Researcher: The target is a YbhB/YbcL family Raf kinase inhibitor-like protein from Haloarculaceae.

Target sequence: MRRRRLLMTGGAAFFTGISGCARTSGQSAANFNASSPAFSTNSELPTRFTCDGAGVSPPLVVENIPKPTAALAVAVEYDRGVINEPVLWTLWNVPTQNRIPADIPRTATVDSLDGARQGRRPGQPPGYNPPCPPAGKVYEHRFQVHALSEELTLKGGATHDTARDAIGNNVLASSRITVTYTRSAKTTEQE

Starting minibinder: QSIEENKAFLREILRKYGDDEEVLAEDLKELIEKYIEDPNFDIDDFLHNYPIFEEEYEEYIKQ

Backbone model:
């Protein structure tokens, strides 16, 4: 009897009773939102923000910052299926403002953001490290924005890994934008 | 390429550039030394993070 017997009218009533789910933890996380005017979540990262383009940080927009937020932070990771994902960018002690501009300078301290601080990858200056997967590899990259309960004392120029750990100890809310990037063999050869 | 062959590449980078701070800053050198001892070292991860070595790795594996 695969035809036409609808049996589960009571199932809909059960789901309406779960309004508490939307009211509790999801309400806090769902209200805090990060996005980019330059790309959408689940899209490919525009080449401007990658090693095949200018390699500058993308602009970010932040909405519904929780009232007790002392500062914002950004962490960019890529997913290789392990517990400690590699970190491409950390920026912290950003003022609680709705916009983080593109092309943050590669400095330990960012004067245009009221002395916000950036981590670094060993051997490179502080700031944004553009996604640059080996040709033929597809990695998910996560641009995460965090609302922090307090400003961090961590000095700019710390490693991104150290900064991610410090950020993670102080998070009130988070929002992420997930993108992919694949390098073409033709783009690589034109260099 | 095996993990041991990929670690041999890292040792070659240390030999070749160990005195060139423009290529191997002190903390990058220390990180590479840690990778050589890492039983889970992943060359694709290293090249993603340090693409300046991608061309050299391609030449290395042709040998």
């Amino acid at each position: 009897m695969r035809r036409r017997r609808l049996l589960m009218t009571g199932g809909a009533a059960f789901f309406t009773g779960i309004s508490g789910c939307a009211r509790t933890s999801g309400q806090s996380a769902a209200n805090f939102n990060a996005s980019s005017p330059a790309f959408s979540t689940n899209s490919e990262l525009p080449t401007r923000f990658t090693c095949d383009g200018a390699g500058v940080s993308p602009p970010l927009v932040v909405e519904n910052i929780p009232k007790p937020t002392a500062a914002l932070a950004v962490a960019v990771e890529y997913d290789r299926g392990v517990i400690n994902e590699p970190v491409l960018w950390t920026l912290w002690n950003v003022p609680t403002q709705n916009r983080i501009p593109a092309d943050i300078p590669r400095t330990a301290t960012v004067d245009s953001l009221d002395g916000a601080r950036q981590g670094r990858r060993p051997g490179q200056p502080p700031g944004y490290n553009p996604p640059c997967p080996p040709a033929g590899k597809v990695y998910e990259h996560r641009f995460q924005v965090h609302a922090l309960s307090e400003e961090l004392t961590l000095k700019g120029g710390a490693t991104h890994d150290t900064a991610r750990d410090a950020i993670g100890n102080n998070v009130l809310a988070s929002s992420r934008i997930t993108v992919t990037y694949t390098r073409s063999a033709k783009t690589t050869e034109q260099e | 390429q095996s993990i041991e062959e990929n670690k041999a590449f890292l040792r070659e980078i240390l030999r070749k550039y160990g005195d060139d701070e423009e290529v191997l800053a002190e903390d990058l050198k220390e990180l590479i030394e840690k990778y050589i001892e890492d039983p889970n070292f992943d060359i694709d991860d290293f090249l993603h993070n340090y693409p300046i070595f991608e061309e050299e790795y391609e030449e290395y594996i042709k040998q």

Modeller: All structures and effects on binding here are computed predictions, not measurements.

Researcher: How does the binder fare with D27L in helix 2 and D45I in helix 3?

Modeller: This mutant is a poorer predicted binder than the starting design, which remains the parent, the design each new mutant is built on. Two negative charges give way to hydrophobic side chains. Neither design has a reliable placement on the target, so contacts cannot explain the result.

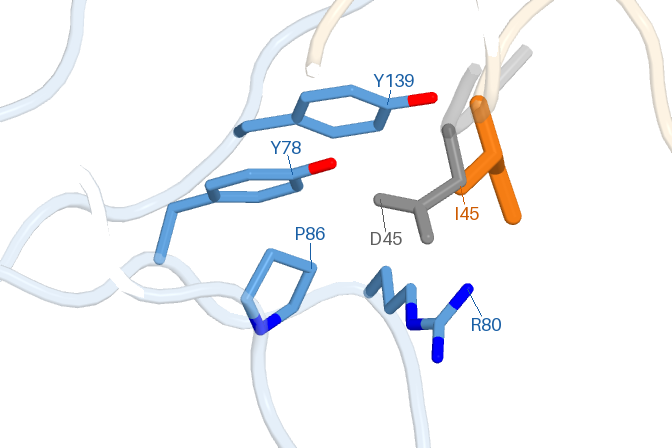
Binder replacement D45I, with the old side chain gray, the new one orange, and target Y78, R80, P86 and Y139 blue. Dashes in these pictures mark polar contacts in a single prediction; some don't hold up in repeat predictions, and the text doesn't count them.

Researcher: What about L28K, in helix 2?

Modeller: By the model, it is less likely to bind. Lysine puts a positive charge where leucine offers a nonpolar surface, but the binder's position is too uncertain to say what either meets.

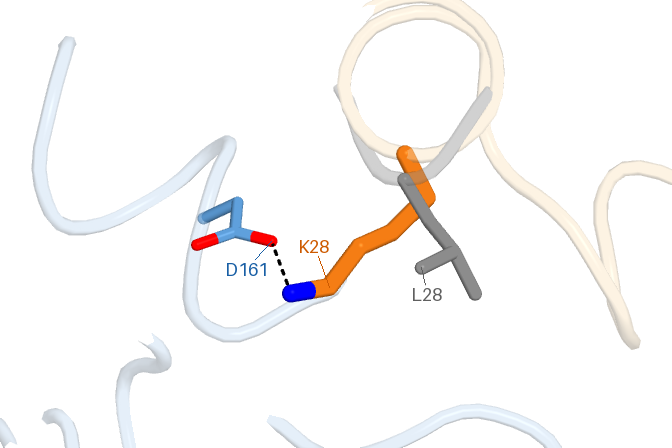
L28K with target D161, the old binder laid onto the new pose.

Researcher: Suppose L28K comes with L47V in helix 3 and E54Q in helix 4.

Modeller: That also gives a poorer predicted binder than the parent. Shortening a hydrophobic side chain and neutralizing an acid do not rescue the lysine mutant, and no dependable interface appears.

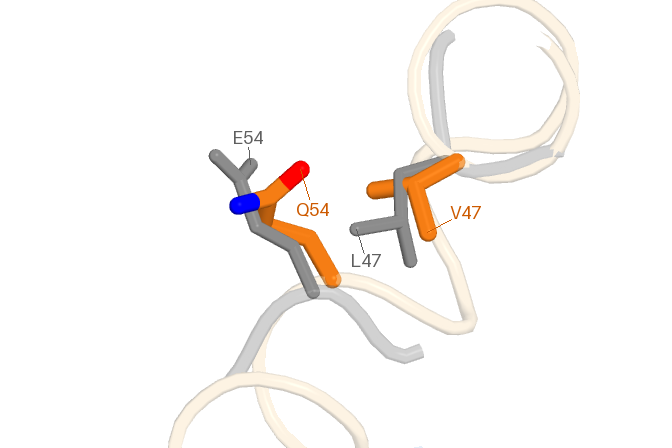
E54Q and L47V, the old binder laid onto the new pose, with no target residue close enough to draw.

Researcher: And A25N in a loop, with P51V in helix 4?

Modeller: The model makes binding less likely. Asparagine adds a polar amide, and valine frees the backbone from proline's ring. Without a trustworthy complex, neither can be singled out as the cause.

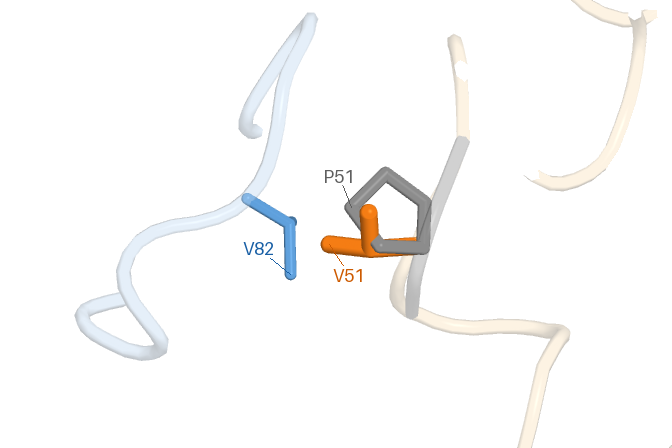
P51V with target V82, the old binder laid onto the new pose.

Researcher: What happens with L31R in helix 2, N49Y in helix 3 and Y50D in the following loop?

Modeller: The mutant is a poorer predicted binder. Charges replace a leucine and a tyrosine, while an aromatic ring replaces an amide. The placement stays uncertain, and the joint result says little about any one replacement.

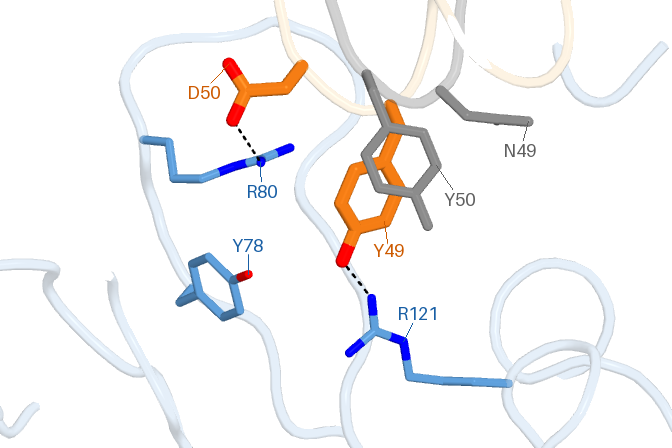
N49Y and Y50D with target Y78, R80 and R121, the old binder laid onto the new pose.

Researcher: How about D42V, in the loop before helix 3?

Modeller: It is less likely to bind, by the model. An aspartate just before a helix can stabilize its first turn, which valine's side chain cannot. That is a possible cost, with no reliable contacts to check it against.

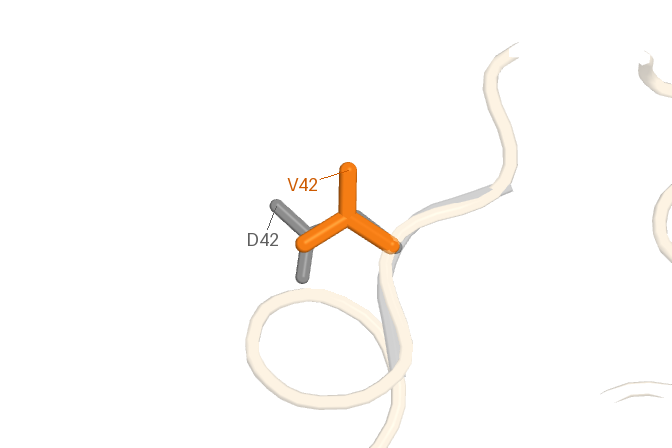
D42V, the old binder laid onto the new pose, with no target residue in drawing range.

Researcher: What does E54P do in helix 4?

Modeller: It makes a poorer predicted binder. Proline lacks the backbone hydrogen used in helical hydrogen bonds, so it may disturb the helix, though the interface is too ill defined to offer evidence.

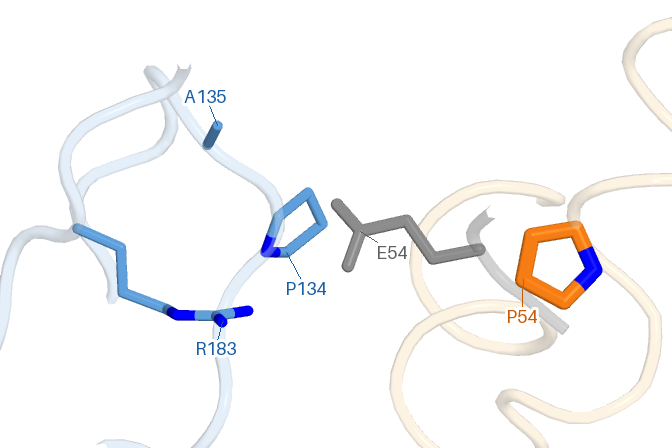
E54P with target P134, A135 and R183.

Researcher: And the loop replacement Y50L?

Modeller: Binding is less likely in the model. Leucine keeps hydrophobic character but gives up the ring and hydroxyl. With no settled pose, it is unclear whether either loss is responsible.

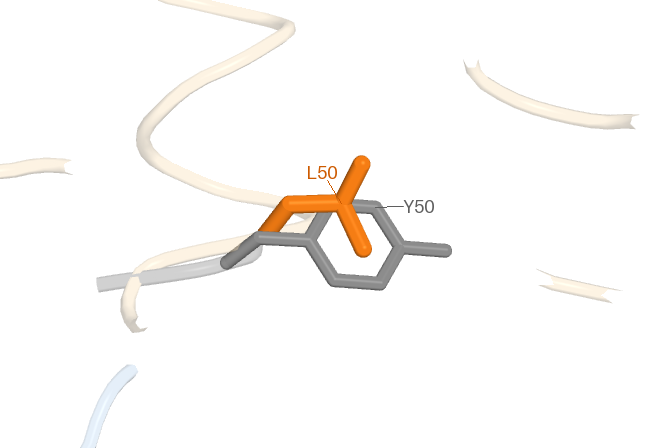
Y50L, the old binder laid onto the new pose, with no target residue near enough to show.

Researcher: Take L28E, Y50A and P51L together.

Modeller: They yield a poorer predicted binder. Helix 2 gains an acid, the loop loses a ring and helix 4 loses its proline. Again no credible contacts account for the decline.

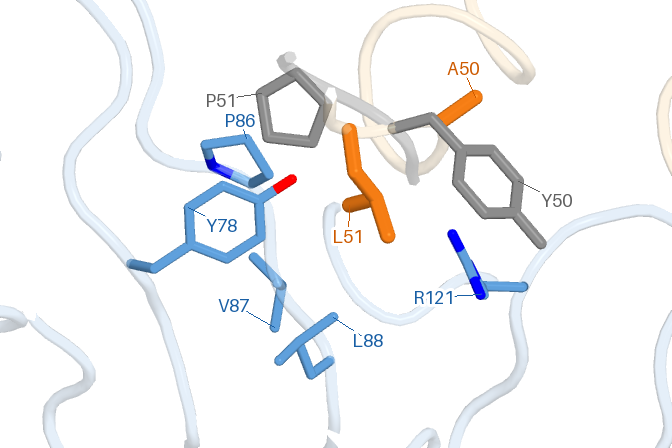
P51L and Y50A with target Y78, P86, V87, L88 and R121, the old binder laid onto the new pose.

Researcher: What of L47T, in helix 3?

Modeller: This one is less likely to bind, by the model, and its placement is doubtful. Threonine is more polar than leucine and less suited to helices, so the binder's own fold might suffer.

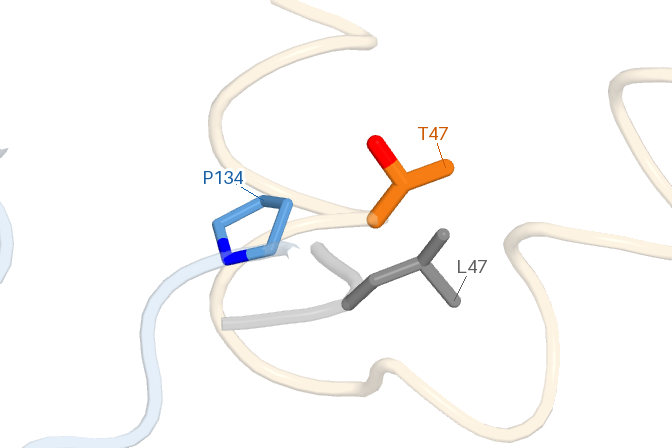
L47T with target P134.

Researcher: How does L28V compare with the parent?

Modeller: It is a poorer predicted binder, still without a firm pose. Since both lysine and nonpolar valine fall short here, leucine's size, shape or helix preference may matter.

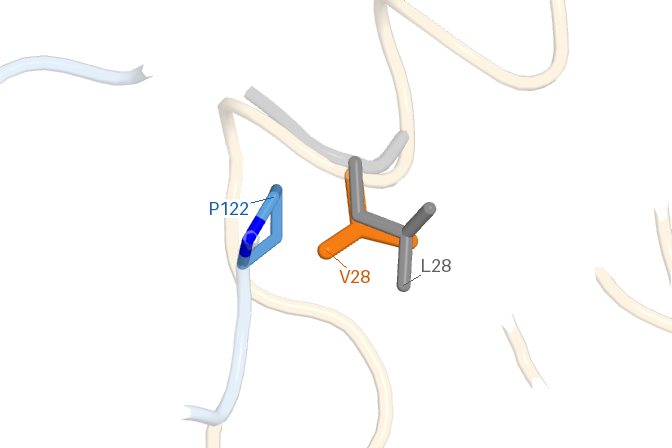
L28V with target P122, the old binder laid onto the new pose.

Researcher: And D27R, reversing a charge in helix 2?

Modeller: The model finds it less likely to bind. Both mutants lacking D27 have fared worse, which hints that the acid is useful, but neither pose is reliable enough to identify a partner.

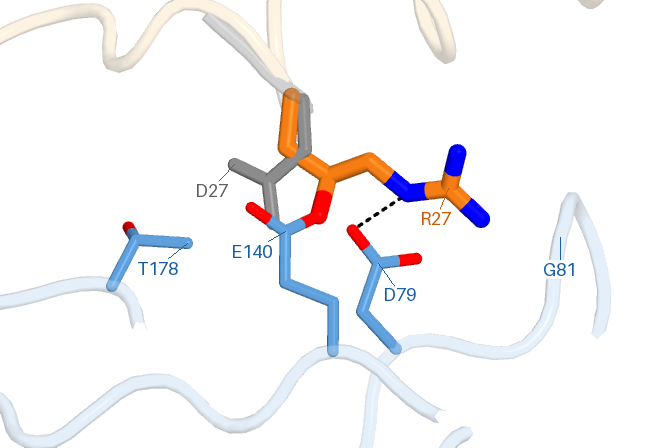
D27R with target D79, G81, E140 and T178, the old binder laid onto the new pose.

Researcher: What does H48Y do in helix 3?

Modeller: It gives a better predicted binder and becomes the parent. The histidine design has no settled placement, but this one does. Binder Y48 nestles among target Y78, L88, P131, C132, P133, P134 and Y139, and hydrogen bonds to H141 and the backbone of C132. Tyrosine plausibly suits this pocket because its larger ring meets the nonpolar lining while its hydroxyl can reach polar partners.

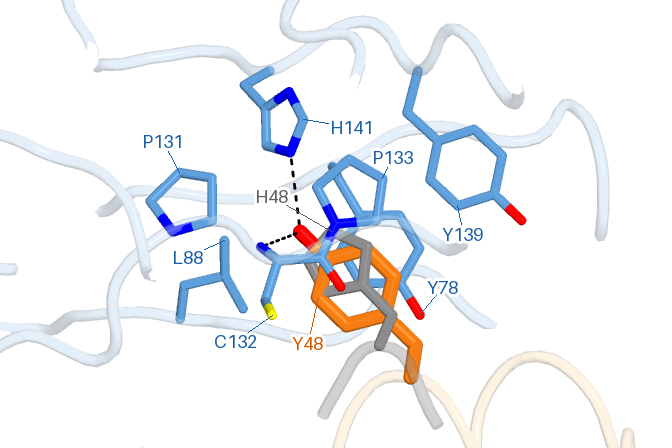
H48Y with target Y78, L88, P131, C132, P133, Y139 and H141.

Researcher: What about adding D44F and N49F, both in helix 3?

Modeller: The mutant is more likely to bind, by the model, and both replacements carry forward. Position 44 trades a salt bridge with target R80 for packing against P134 and K137. In the parent, binder N49 lies against target R121 and hydrogen bonds to it. F49 loses those bonds but still touches R121, spreads across Y78, P86, V87 and L88, and makes a backbone hydrogen bond to Q124. Binder Y50 also shifts its packing from target R121 to P122.

Covering more nonpolar surface probably outweighs the lost polar contacts, though the credit cannot be divided between the two rings.

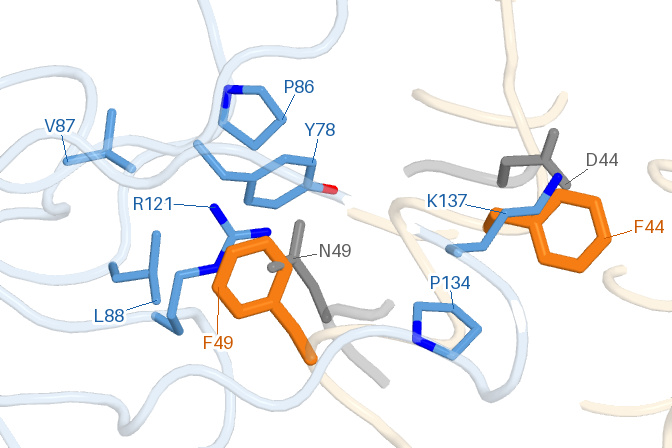
N49F and D44F with target Y78, P86, V87, L88, R121, P134 and K137.

Researcher: How do E37K in helix 2, Y48H in helix 3 and E56L in helix 4 fare?

Modeller: They make a far poorer predicted binder, so the parent stays. Positions 37 and 56 have no consistent target contact before or after. Binder H48 keeps the hydrogen bonds to target C132 and H141 and much of the packing, but loses P131 and P134. Elsewhere, binder D42 stops resting against target R80, and binder P51 picks up target C132.

A less well filled pocket would agree with the earlier gain from H48Y. Still, these contact changes are modest for so large a drop, and losing the two glutamates may contribute.

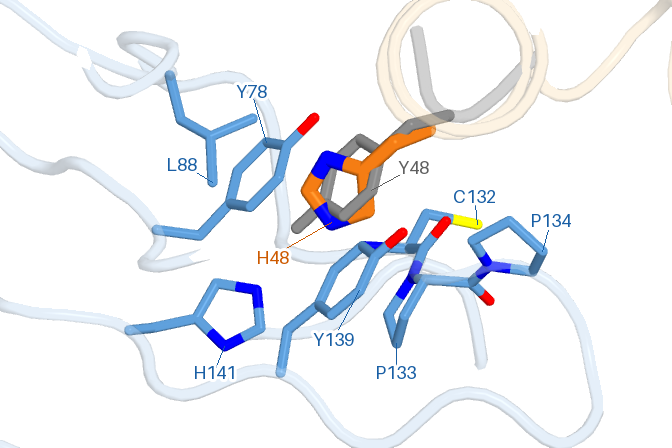
Y48H with target Y78, L88, C132, P133, P134, Y139 and H141.

Researcher: And L31F in helix 2, N40Q in a loop and E55D in helix 4?

Modeller: That mutant is a better predicted binder and takes over as parent. Binder F31 lies against target P122, as the leucine does. Q40 only grazes target N84, where N40 has no lasting contact, and position 55 has no steady partner in either design. Binder Y50 loses its packing on target P122. A phenylalanine may cover that proline better than leucine, but the contacts do not clearly explain the gain, and no replacement is isolated.

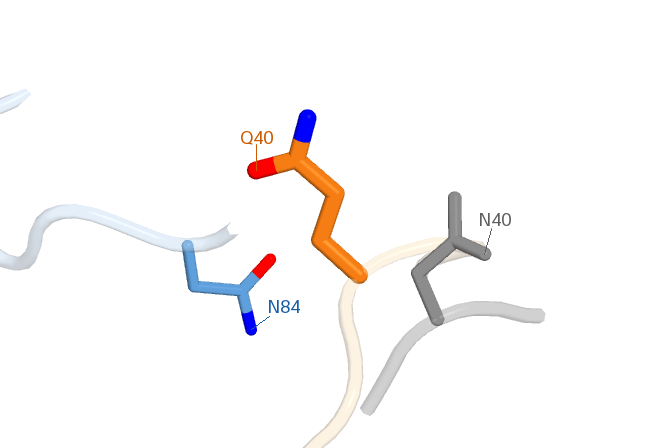
N40Q with target N84, the old binder laid onto the new pose.

Researcher: What happens with D27R, Y48V and Y50N, in helix 2, helix 3 and the loop after it?

Modeller: By the model, this mutant is far less likely to bind, and the parent is kept. In the parent, binder D27 forms a salt bridge with target R120, touches P122 and hydrogen bonds to the backbone of G123. Binder Y48 occupies its pocket, and Y50 hydrogen bonds to the backbone of target P122. The mutant has no reliable placement at all.

Arginine would be expected to repel R120, valine has neither ring nor hydroxyl for the pocket, and asparagine may be too short to reach P122. Any of these could contribute.

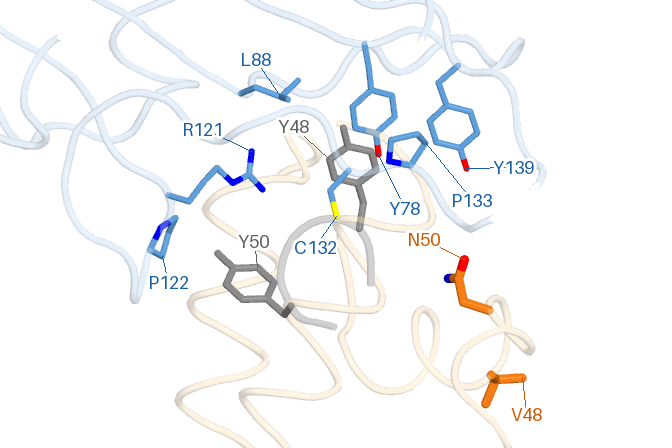
Y48V and Y50N with target Y78, L88, R121, P122, C132, P133 and Y139, the mutant laid onto the parent's pose.

Researcher: Which design is best overall?

Modeller: The one carrying L31F, N40Q, D44F, H48Y, N49F and E55D. It is a far better predicted binder than the start, with a confidently modelled interface.

Final sequence: QSIEENKAFLREILRKYGDDEEVLAEDLKEFIEKYIEDPQFDIFDFLYFYPIFEDEYEEYIKQ

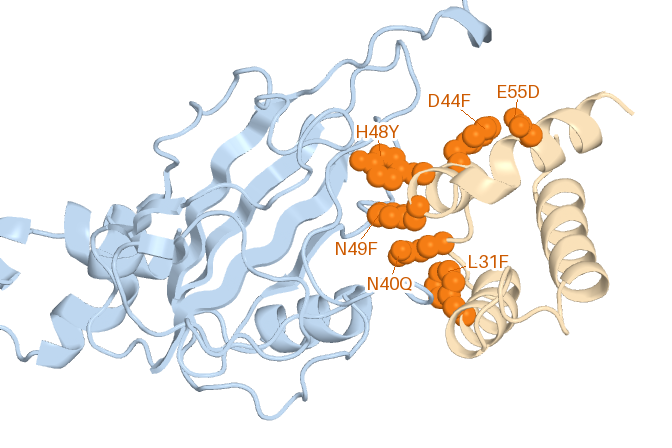
The final complex, with the target pale blue, the binder pale orange and side chains that differ from the start as orange spheres.

Researcher: So what does this target want from a binder?

Modeller: The predictions favor aromatic side chains flanked by acids, on a site made mostly of target loops. The clearest preference is tyrosine at binder position 48, packed among target Y78, L88, C132, P133 and Y139 and hydrogen bonded to H141 and the C132 backbone. Beside it, phenylalanine at 49 covers target Y78, P86, V87, L88 and R121. Nonpolar binder L28 and F31 meet target P122, while binder Y50 bonds to that residue's backbone. Support for the new phenylalanines comes only from combined replacements, and F44 is not among the final interface's steady contacts.

The modelled interface also favors acids facing the target's arginines: binder D27 pairs with R120, and binder D42 and D45 with R80, with D45 also hydrogen bonding to target Y78. The predictions argue against making those acids hydrophobic or reversing the charge at 27, and against replacing L28, shrinking Y48 or giving up the tyrosine at 50.